Reading a minibinder interface on a viral helix-turn-helix protein

The surface this binder covers is a patch of helix, loop and strand on a helix-turn-helix DNA binding domain protein from an unclassified Caudoviricetes virus. The binder is a helical protein of 82 residues. Every complex described here is a computer model, and every binding outcome is a prediction rather than a measurement.

Target sequence: MKATLNGVEVEGTPEELATLIRTYSEPTAPQSVSSRLTPKQAEVYHALQQFSNGAHYSLVAEATGLEAGVVNSRLNDIVKSYSDKLIQRIGSGVFKVVG

Starting binder: SNSSSLSRKDLIKLASGVYVAMFLYKREAKGGGSPLMKMISALTPKDLLKMSADELKKIAREIAKDTKDPEIKRKAEELIAS

Folding the sequences together gives this model.
Amino acid sequence: MKATLNGVEVEGTPEELATLIRTYSEPTAPQSVSSRLTPKQAEVYHALQQFSNGAHYSLVAEATGLEAGVVNSRLNDIVKSYSDKLIQRIGSGVFKVVG
Amino acid sequence: SNSSSLSRKDLIKLASGVYVAMFLYKREAKGGGSPLMKMISALTPKDLLKMSADELKKIAREIAKDTKDPEIKRKAEELIAS
């Protein structure tokens, strides 16, 4: 039995696929990501995560009530600290959570 | 209008999606001079936050119509439907 999960084709028994779908449907381990980030970094990471297509940092700031320059600085710090593995800069001031 | 019923959080998300679609379209289309390109090149994120959902969706529709990149088209169409 085959299914597509997040654009990836997977194959298994109905029970195996149900387990896999349930694992993928549970919140992705943002807690393990947040344990790697400082609390301030985690705040902007989780806020950015709500924008499935990414966001300009000023829109993240509007959503959080944080100062835009603060959000921009923290997002850039995450990009650099994790070599684009957690947050990717896709343009001038535009960021997206990887995954 | 019907689109004025969106919550502030939903409107911020729509504005953000449109801004990202505009950014990607500007990179793809590099040909200046079209009315669409001139309009979207001048728009800031703050400008989009002042727009109605209908105005934001109009921008997305123009991008979807003009883009040659199927991923940009798909993203724009998702925004229109939201």
């Amino acid at each position: 039995m085959k299914a597509t999960l997040n654009g990836v084709e997977v194959e298994g028994t109905p029970e195996e696929l149900a387990t896999l779908i349930r694992t993928y449907s549970e919140p992705t381990a943002p807690q393990s990501v947040s344990s790697r980030l400082t609390p301030k970094q985690a705040e902007v990471y989780h806020a950015l995560q709500q924008f499935s297509n990414g966001a300009h940092y000023s829109l993240v700031a509007e959503a959080t009530g944080l100062e835009a320059g603060v959000v921009n600085s923290r997002l850039n710090d995450i990009v650099k600290s994790y070599s684009d593995k957690l947050i990717q800069r896709i343009g001038s001031g535009v960021f997206k959570v990887v995954g | 209008s019907n689109s004025s019923s969106l919550s502030r959080k939903d409107l911020i998300k729509l504005a953000s999606g449109v801004y990202v679609a505009m950014f990607l379209y500007k990179r793809e289309a590099k040909g200046g001079g079209s009315p669409l390109m001139k309009m979207i090149s001048a728009l800031t994120p703050k400008d989009l936050l002042k727009m109605s959902a209908d105005e934001l969706k109009k921008i997305a529709r123009e991008i979807a119509k003009d883009t040659k990149d199927p991923e940009i088209k798909r993203k724009a169409e998702e925004l229109i439907a939201s």

On the target, Gln50, Leu59, Glu62 and Ala63 lie in helices, Phe51 and Asn53 to His56 in a loop, and Ile90, Gly91 and Val94 in strands. The binder lays its first helix across them, with its third alongside. Each design below makes swaps in the parent, the best binder so far, and is compared with it.

1. Q: Does Y19T tend to improve or spoil predicted binding? A: It spoils it badly. In the parent, Tyr19 on the first helix rests against the target's His56 and Val94. With threonine, the model finds no reliable placement for the binder. The short, branched side chain probably cannot cover what the ring does.

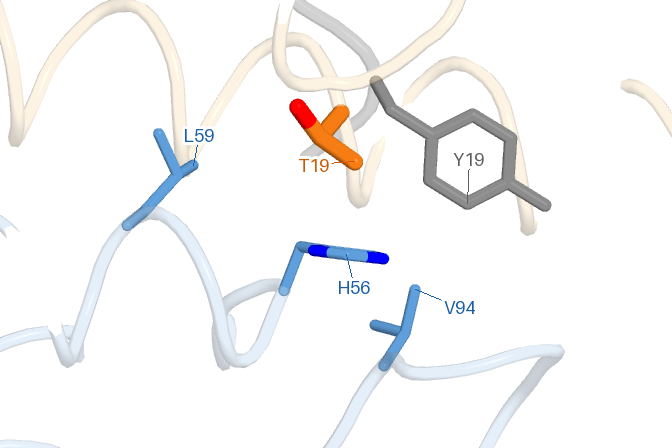
Y19T beside target His56, Leu59 and Val94, with the old side chain gray, the new one orange and target residues blue. These views use one predicted model apiece and draw its polar contacts as dashes; the text follows the consensus of the predictions, so the two can differ.

2. Q: Would dropping I12W+R27F mean missing a better binder? A: No, predicted binding falls steeply. On the first helix, Ile12 nestles against the target's Phe51, Glu62 and Ala63, while Arg27 grazes its Ile90. The new design has no dependable docked position. Tryptophan may be too bulky for the isoleucine's place, but the two swaps cannot be judged separately.

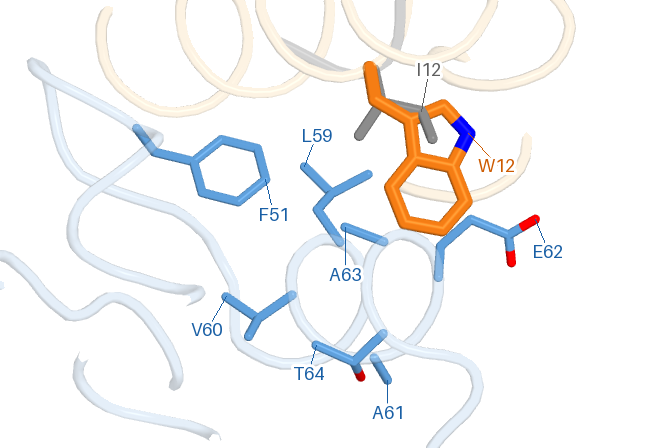
I12W laid onto the parent's pose, near target Phe51, Leu59, Glu62 and Ala63.

3. Q: How does I63V fare against the target? A: It is predicted to fare better, and becomes the parent. The binder's position 63 is in its fourth helix, and neither isoleucine nor valine there touches the target consistently. The contacts do not explain the gain.

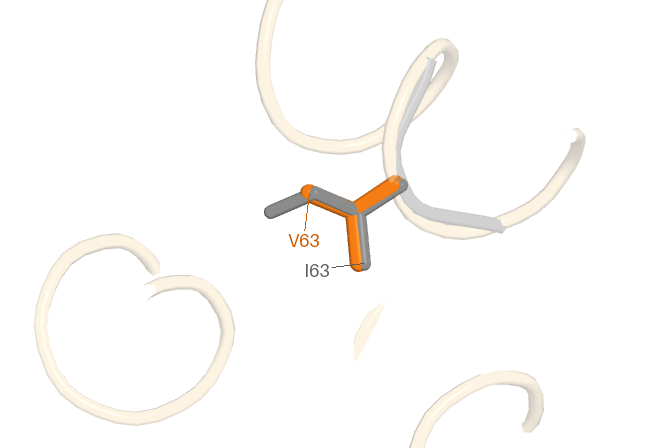
I63V with the old binder laid onto the new pose, and no target residue near enough to draw.

4. Q: Does R27E+P45A hold the target more tightly? A: Seemingly not; its modelled grip is far looser. In this parent, Arg27 hydrogen-bonds to the backbone of target Ile90, and Pro45 on the third helix sits against target His56 and Leu59. After the swaps the binding arrangement is uncertain. Glutamate cannot donate that bond and alanine offers less surface than proline, so either could be responsible.

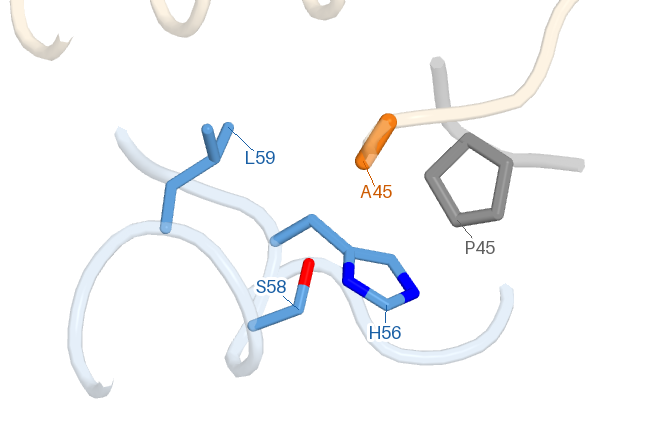
P45A beside target His56, Ser58 and Leu59.

5. Q: Does Y19F+L49A weaken the interaction? A: Yes, the prediction is much weaker, with no convincing complex. The parent's Tyr19 meets target His56, and its Leu49, on the third helix, lies against target Leu59 and Glu62. One swap removes a hydroxyl and the other most of a greasy side chain. This design alone cannot say which matters.

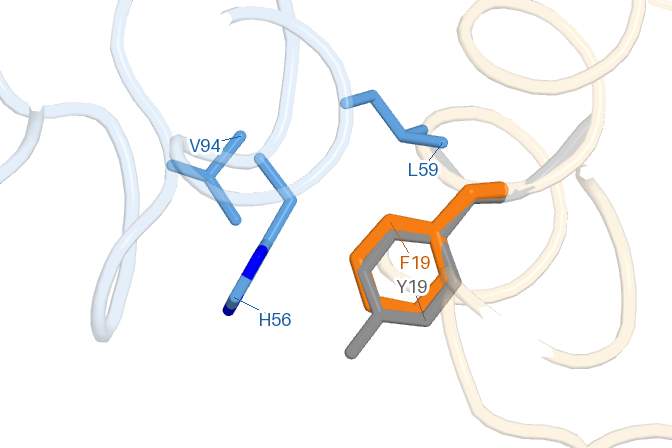
Y19F, from the paired swap, beside target His56, Leu59 and Val94.

6. Q: Is I12K bad news for binding? A: Yes, the predicted loss is large. Ile12 contacts the target's Phe51 and Glu62 in the parent, whereas the lysine design fails to settle anywhere convincingly. A positive charge near Glu62 might look attractive, but the site seems to need a compact hydrophobic group against the Phe51 ring.

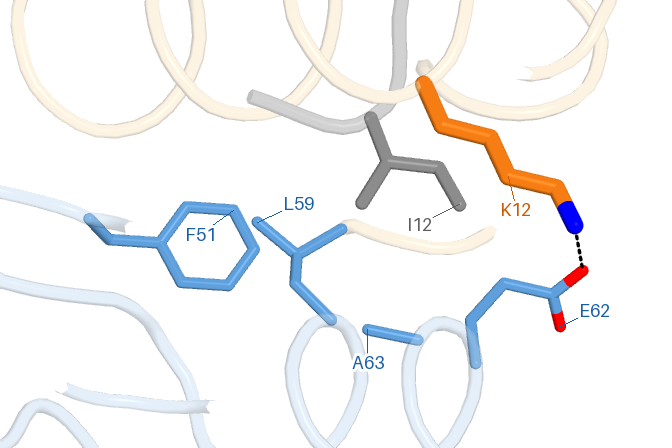
I12K beside target Phe51, Leu59, Glu62 and Ala63.

7. Q: Does Y19F by itself tend to help or harm? A: It harms predicted binding severely. Phenylalanine keeps the ring that touches target His56, yet the binder's placement becomes unreliable. Together with Y19T, this suggests that position 19 needs both the ring and the hydroxyl at its tip. No hydrogen bond to the target is evident, so the hydroxyl's role remains unexplained.

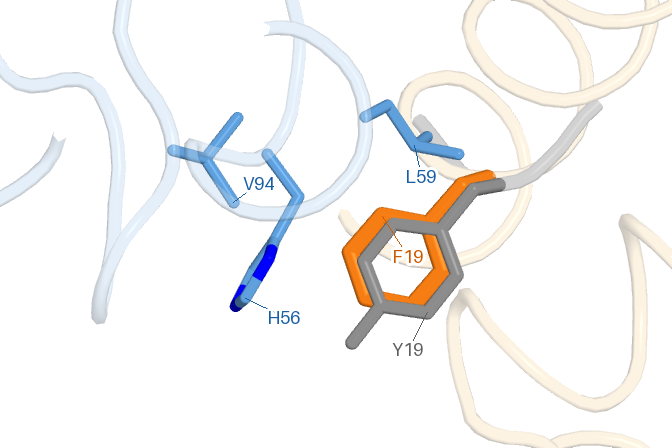
Y19F as a single swap, beside target His56, Leu59 and Val94.

8. Q: Would setting A15W aside cost us a better binder? A: No, it is expected to bind far worse. Ala15, on the first helix, only brushes target Leu59, and tryptophan there leaves no trustworthy complex. What looks like spare room is probably too tight for a double ring.

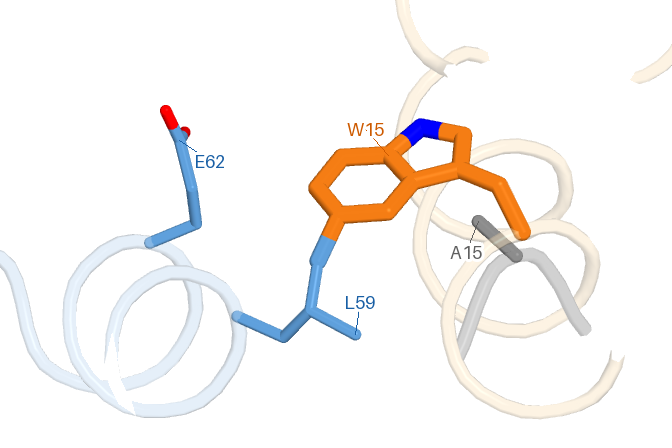
A15W beside target Leu59 and Glu62.

9. Q: How does S16F+V20M compare with the parent? A: It fares much worse in the prediction and lacks a clear docking position. Both sites are on the first helix. Ser16 touches target Phe51 and hydrogen-bonds to the backbone of Gly54, while Val20 skims the target's Asn53 to Ala55, Ile90 and Val94. Phenylalanine gives up the hydroxyl and may crowd the loop, though the methionine could contribute too.

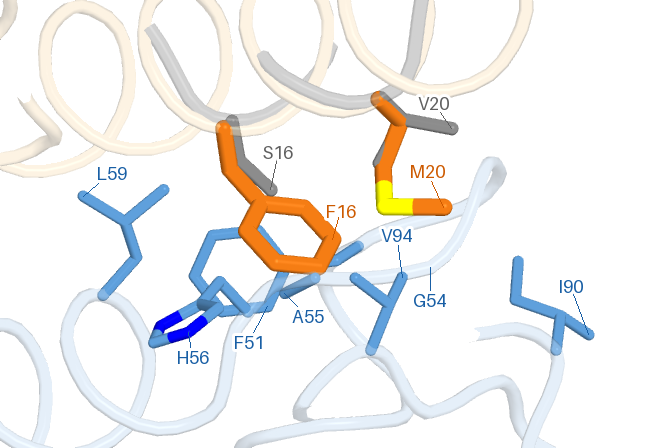
S16F+V20M laid onto the parent's pose, near target Phe51, Gly54, His56, Ile90 and Val94.

10. Q: Does I12K+A15Y grip more tightly? A: Seemingly not; the computed grip loosens greatly. Ile12's contacts with target Phe51 and Glu62, and Ala15's light touch on Leu59, give way to an uncertain arrangement. I12K is already damaging alone, so we learn only that tyrosine at 15 does not rescue it.

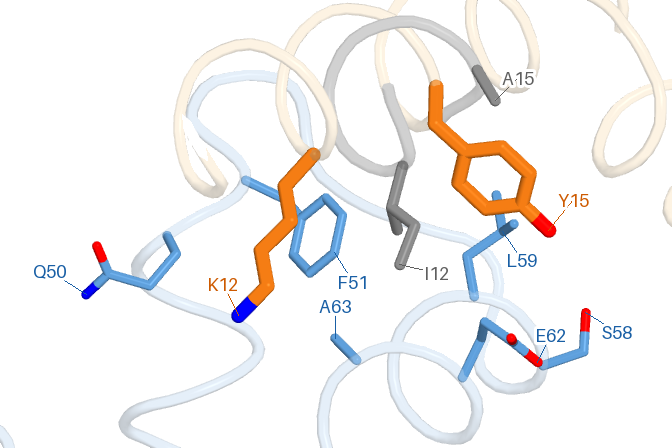
I12K+A15Y laid onto the parent's pose, near target Phe51, Leu59, Glu62 and Ala63.

11. Q: Does L49W weaken the interaction? A: Yes, sharply, according to the model. Leu49 fits against the target's Leu59 and Glu62, but with tryptophan no credible complex forms. Both side chains are hydrophobic, so size and shape are the likely problem.

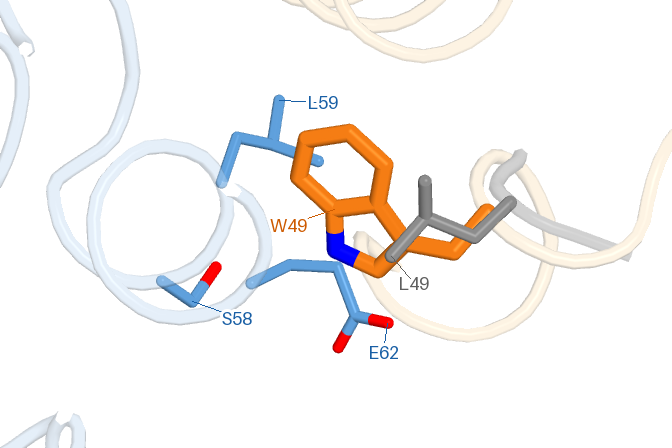
L49W laid onto the parent's pose, near target Ser58, Leu59 and Glu62.

12. Q: Is F23M bad news for binding? A: No, it brings a large predicted gain and becomes the parent. Phe23, on the first helix, leans on target Gly91. Methionine instead reaches Ile90 and Val94, and the binder's Tyr19 regains contact with Val94. A flexible hydrophobic chain seems to follow these branched strand residues better than a rigid ring does.

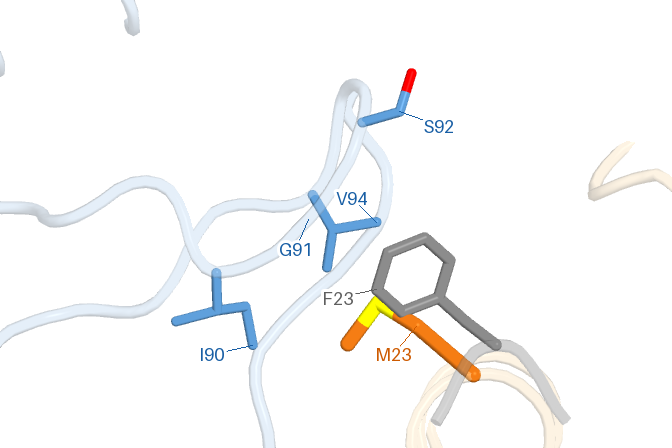
F23M beside target Ile90, Gly91, Ser92 and Val94.

13. Q: Does I12Q+S16Y tend to improve or spoil predicted binding? A: It spoils it heavily, leaving the binder without a reliable position. The parent's Ile12 touches target Phe51, Leu59 and Glu62, and its Ser16 touches Phe51 and bonds to the Gly54 backbone. Glutamine brings polarity to a greasy spot, and tyrosine brings bulk to a close one. Either might account for the loss.

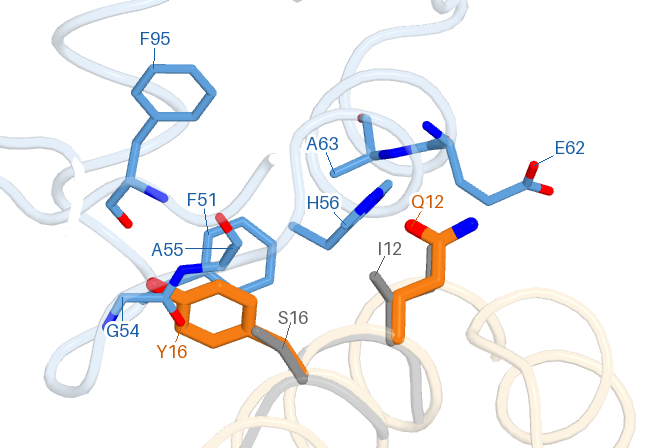
I12Q+S16Y laid onto the parent's pose, near target Phe51, Gly54, His56, Glu62 and Ala63.

14. Q: Would dropping G33T mean missing a better binder? A: No, it is predicted to bind about the same, so the parent stays. Position 33 lies in a binder loop and makes no lasting target contact as glycine or threonine, which fits the lack of effect.

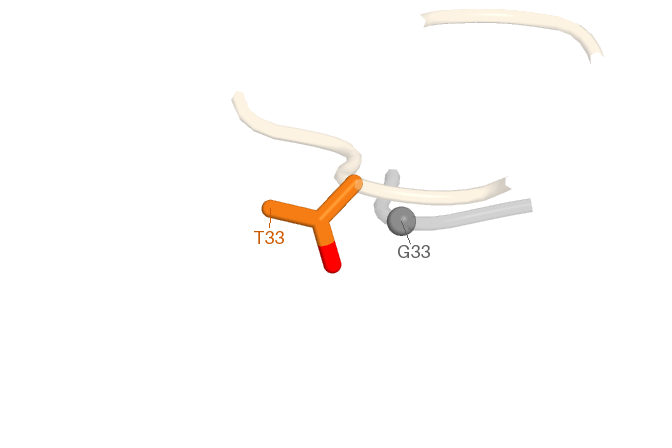
G33T, with no target residue near enough to draw.

15. Q: How does R8F+L49F fare against the target? A: Far worse in the model, which cannot place it with confidence. Arg8, on the first helix, lies against target Glu62 and forms a salt bridge with it, while Leu49 contacts Leu59 and Glu62. Phenylalanine cannot pair charges at 8, and at 49 it may fit poorly, as tryptophan seems to. The effects are not separable here.

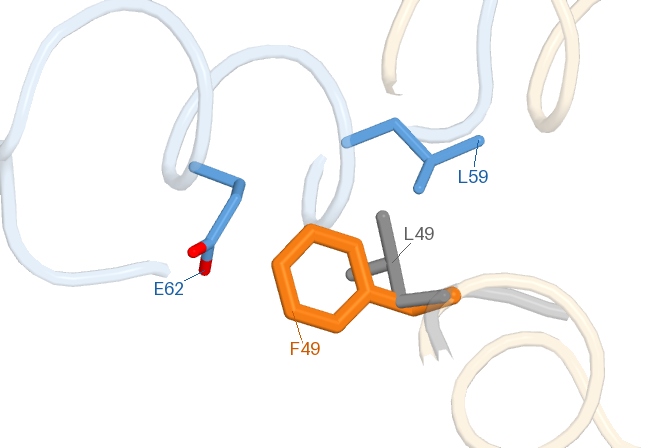
L49F laid onto the parent's pose, near target Leu59 and Glu62.

16. Q: Does K13F hold on more tightly? A: Seemingly not; its predicted grip stays similar, and the swap is not kept. Lysine and phenylalanine at this first-helix position both rest against target Gln50 and Phe51. The contact apparently needs some hydrocarbon surface rather than a charge.

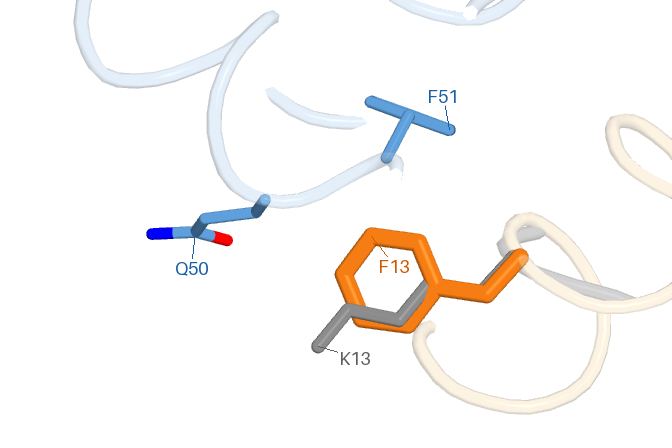
K13F beside target Gln50 and Phe51.

17. Q: Does K46M+K75M weaken the interaction? A: No, the predicted interaction tightens, and this design becomes the parent. On the third helix, Lys46 has no stable target contact, but Met46 lies against Glu62. On the fifth, Met75 trades the lysine's hydrogen bond to target Asn53 for a packing contact with it. The binder's Arg8 stops packing against Glu62 but keeps its salt bridge. Added nonpolar contact may explain the gain, though neither swap can be credited alone.

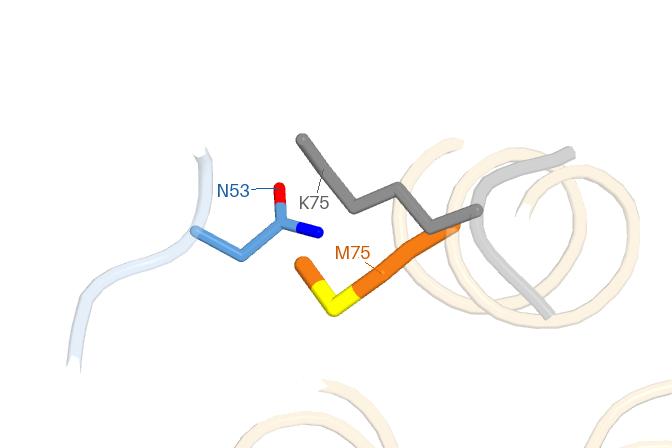
K75M beside target Asn53.

18. Q: Is V20M+M75S bad news for binding? A: Yes, predicted binding declines, so the parent stays. Met20 presses on target Gly54 and Val94, which valine only skims, while Ser75 loses touch with Asn53. The binder's Arg8 packs against Glu62 again, but Ile12 loses Leu59, Tyr19 loses Val94, and Ser16 loses its bond to the Gly54 backbone. The longer side chain at 20 may nudge the helix out of place, although the loss at 75 could also matter.

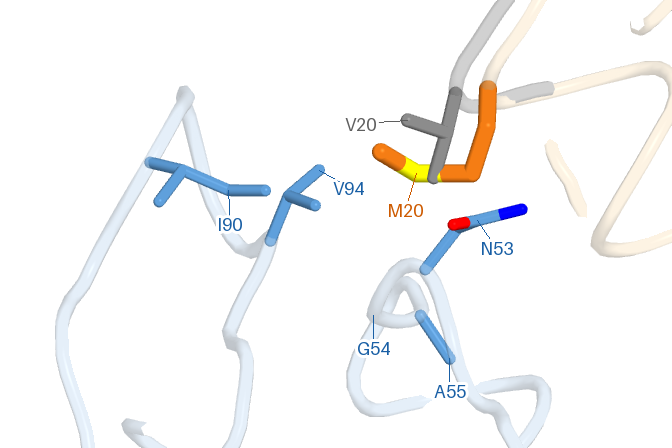
V20M beside target Asn53, Gly54, Ala55, Ile90 and Val94.

The best design overall is design 17, which carries F23M+K46M+I63V+K75M. It is predicted to bind far better than the starting binder, with a confidently modelled interface.

Final binder: SNSSSLSRKDLIKLASGVYVAMMLYKREAKGGGSPLMKMISALTPMDLLKMSADELKKIAREVAKDTKDPEIKRMAEELIAS

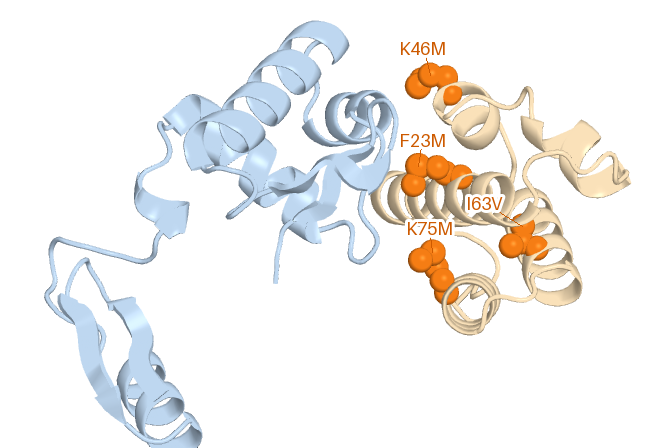
The whole final complex, with the target pale blue, the binder pale orange and side chains that differ from the start as orange spheres.

What does this target want from a binder? The predictions favor a first helix with a compact hydrophobic residue at 12, against the target's Phe51, Leu59, Glu62 and Ala63, and a small one at 15. They favor tyrosine at 19, against His56 and Val94, and flexible methionine at 23, over Ile90, Gly91 and Val94. On the third helix, leucine at 49 suits the target's Leu59 and Glu62.

The best model also keeps the binder's Ser16 and Arg27 bonded to target backbone, Arg8 paired with Glu62, Pro45 against His56 and Leu59, and a modest valine at 20, though these are only ever changed alongside other positions. Methionines at 46 and 75 are favored as a pair, and valine at 63 helps for reasons the contacts do not reveal. Positions 13 and 33 tolerate the swaps tried. The clearest things to avoid are lysine at 12, tryptophan at 15 or 49, and replacing Tyr19, even with phenylalanine.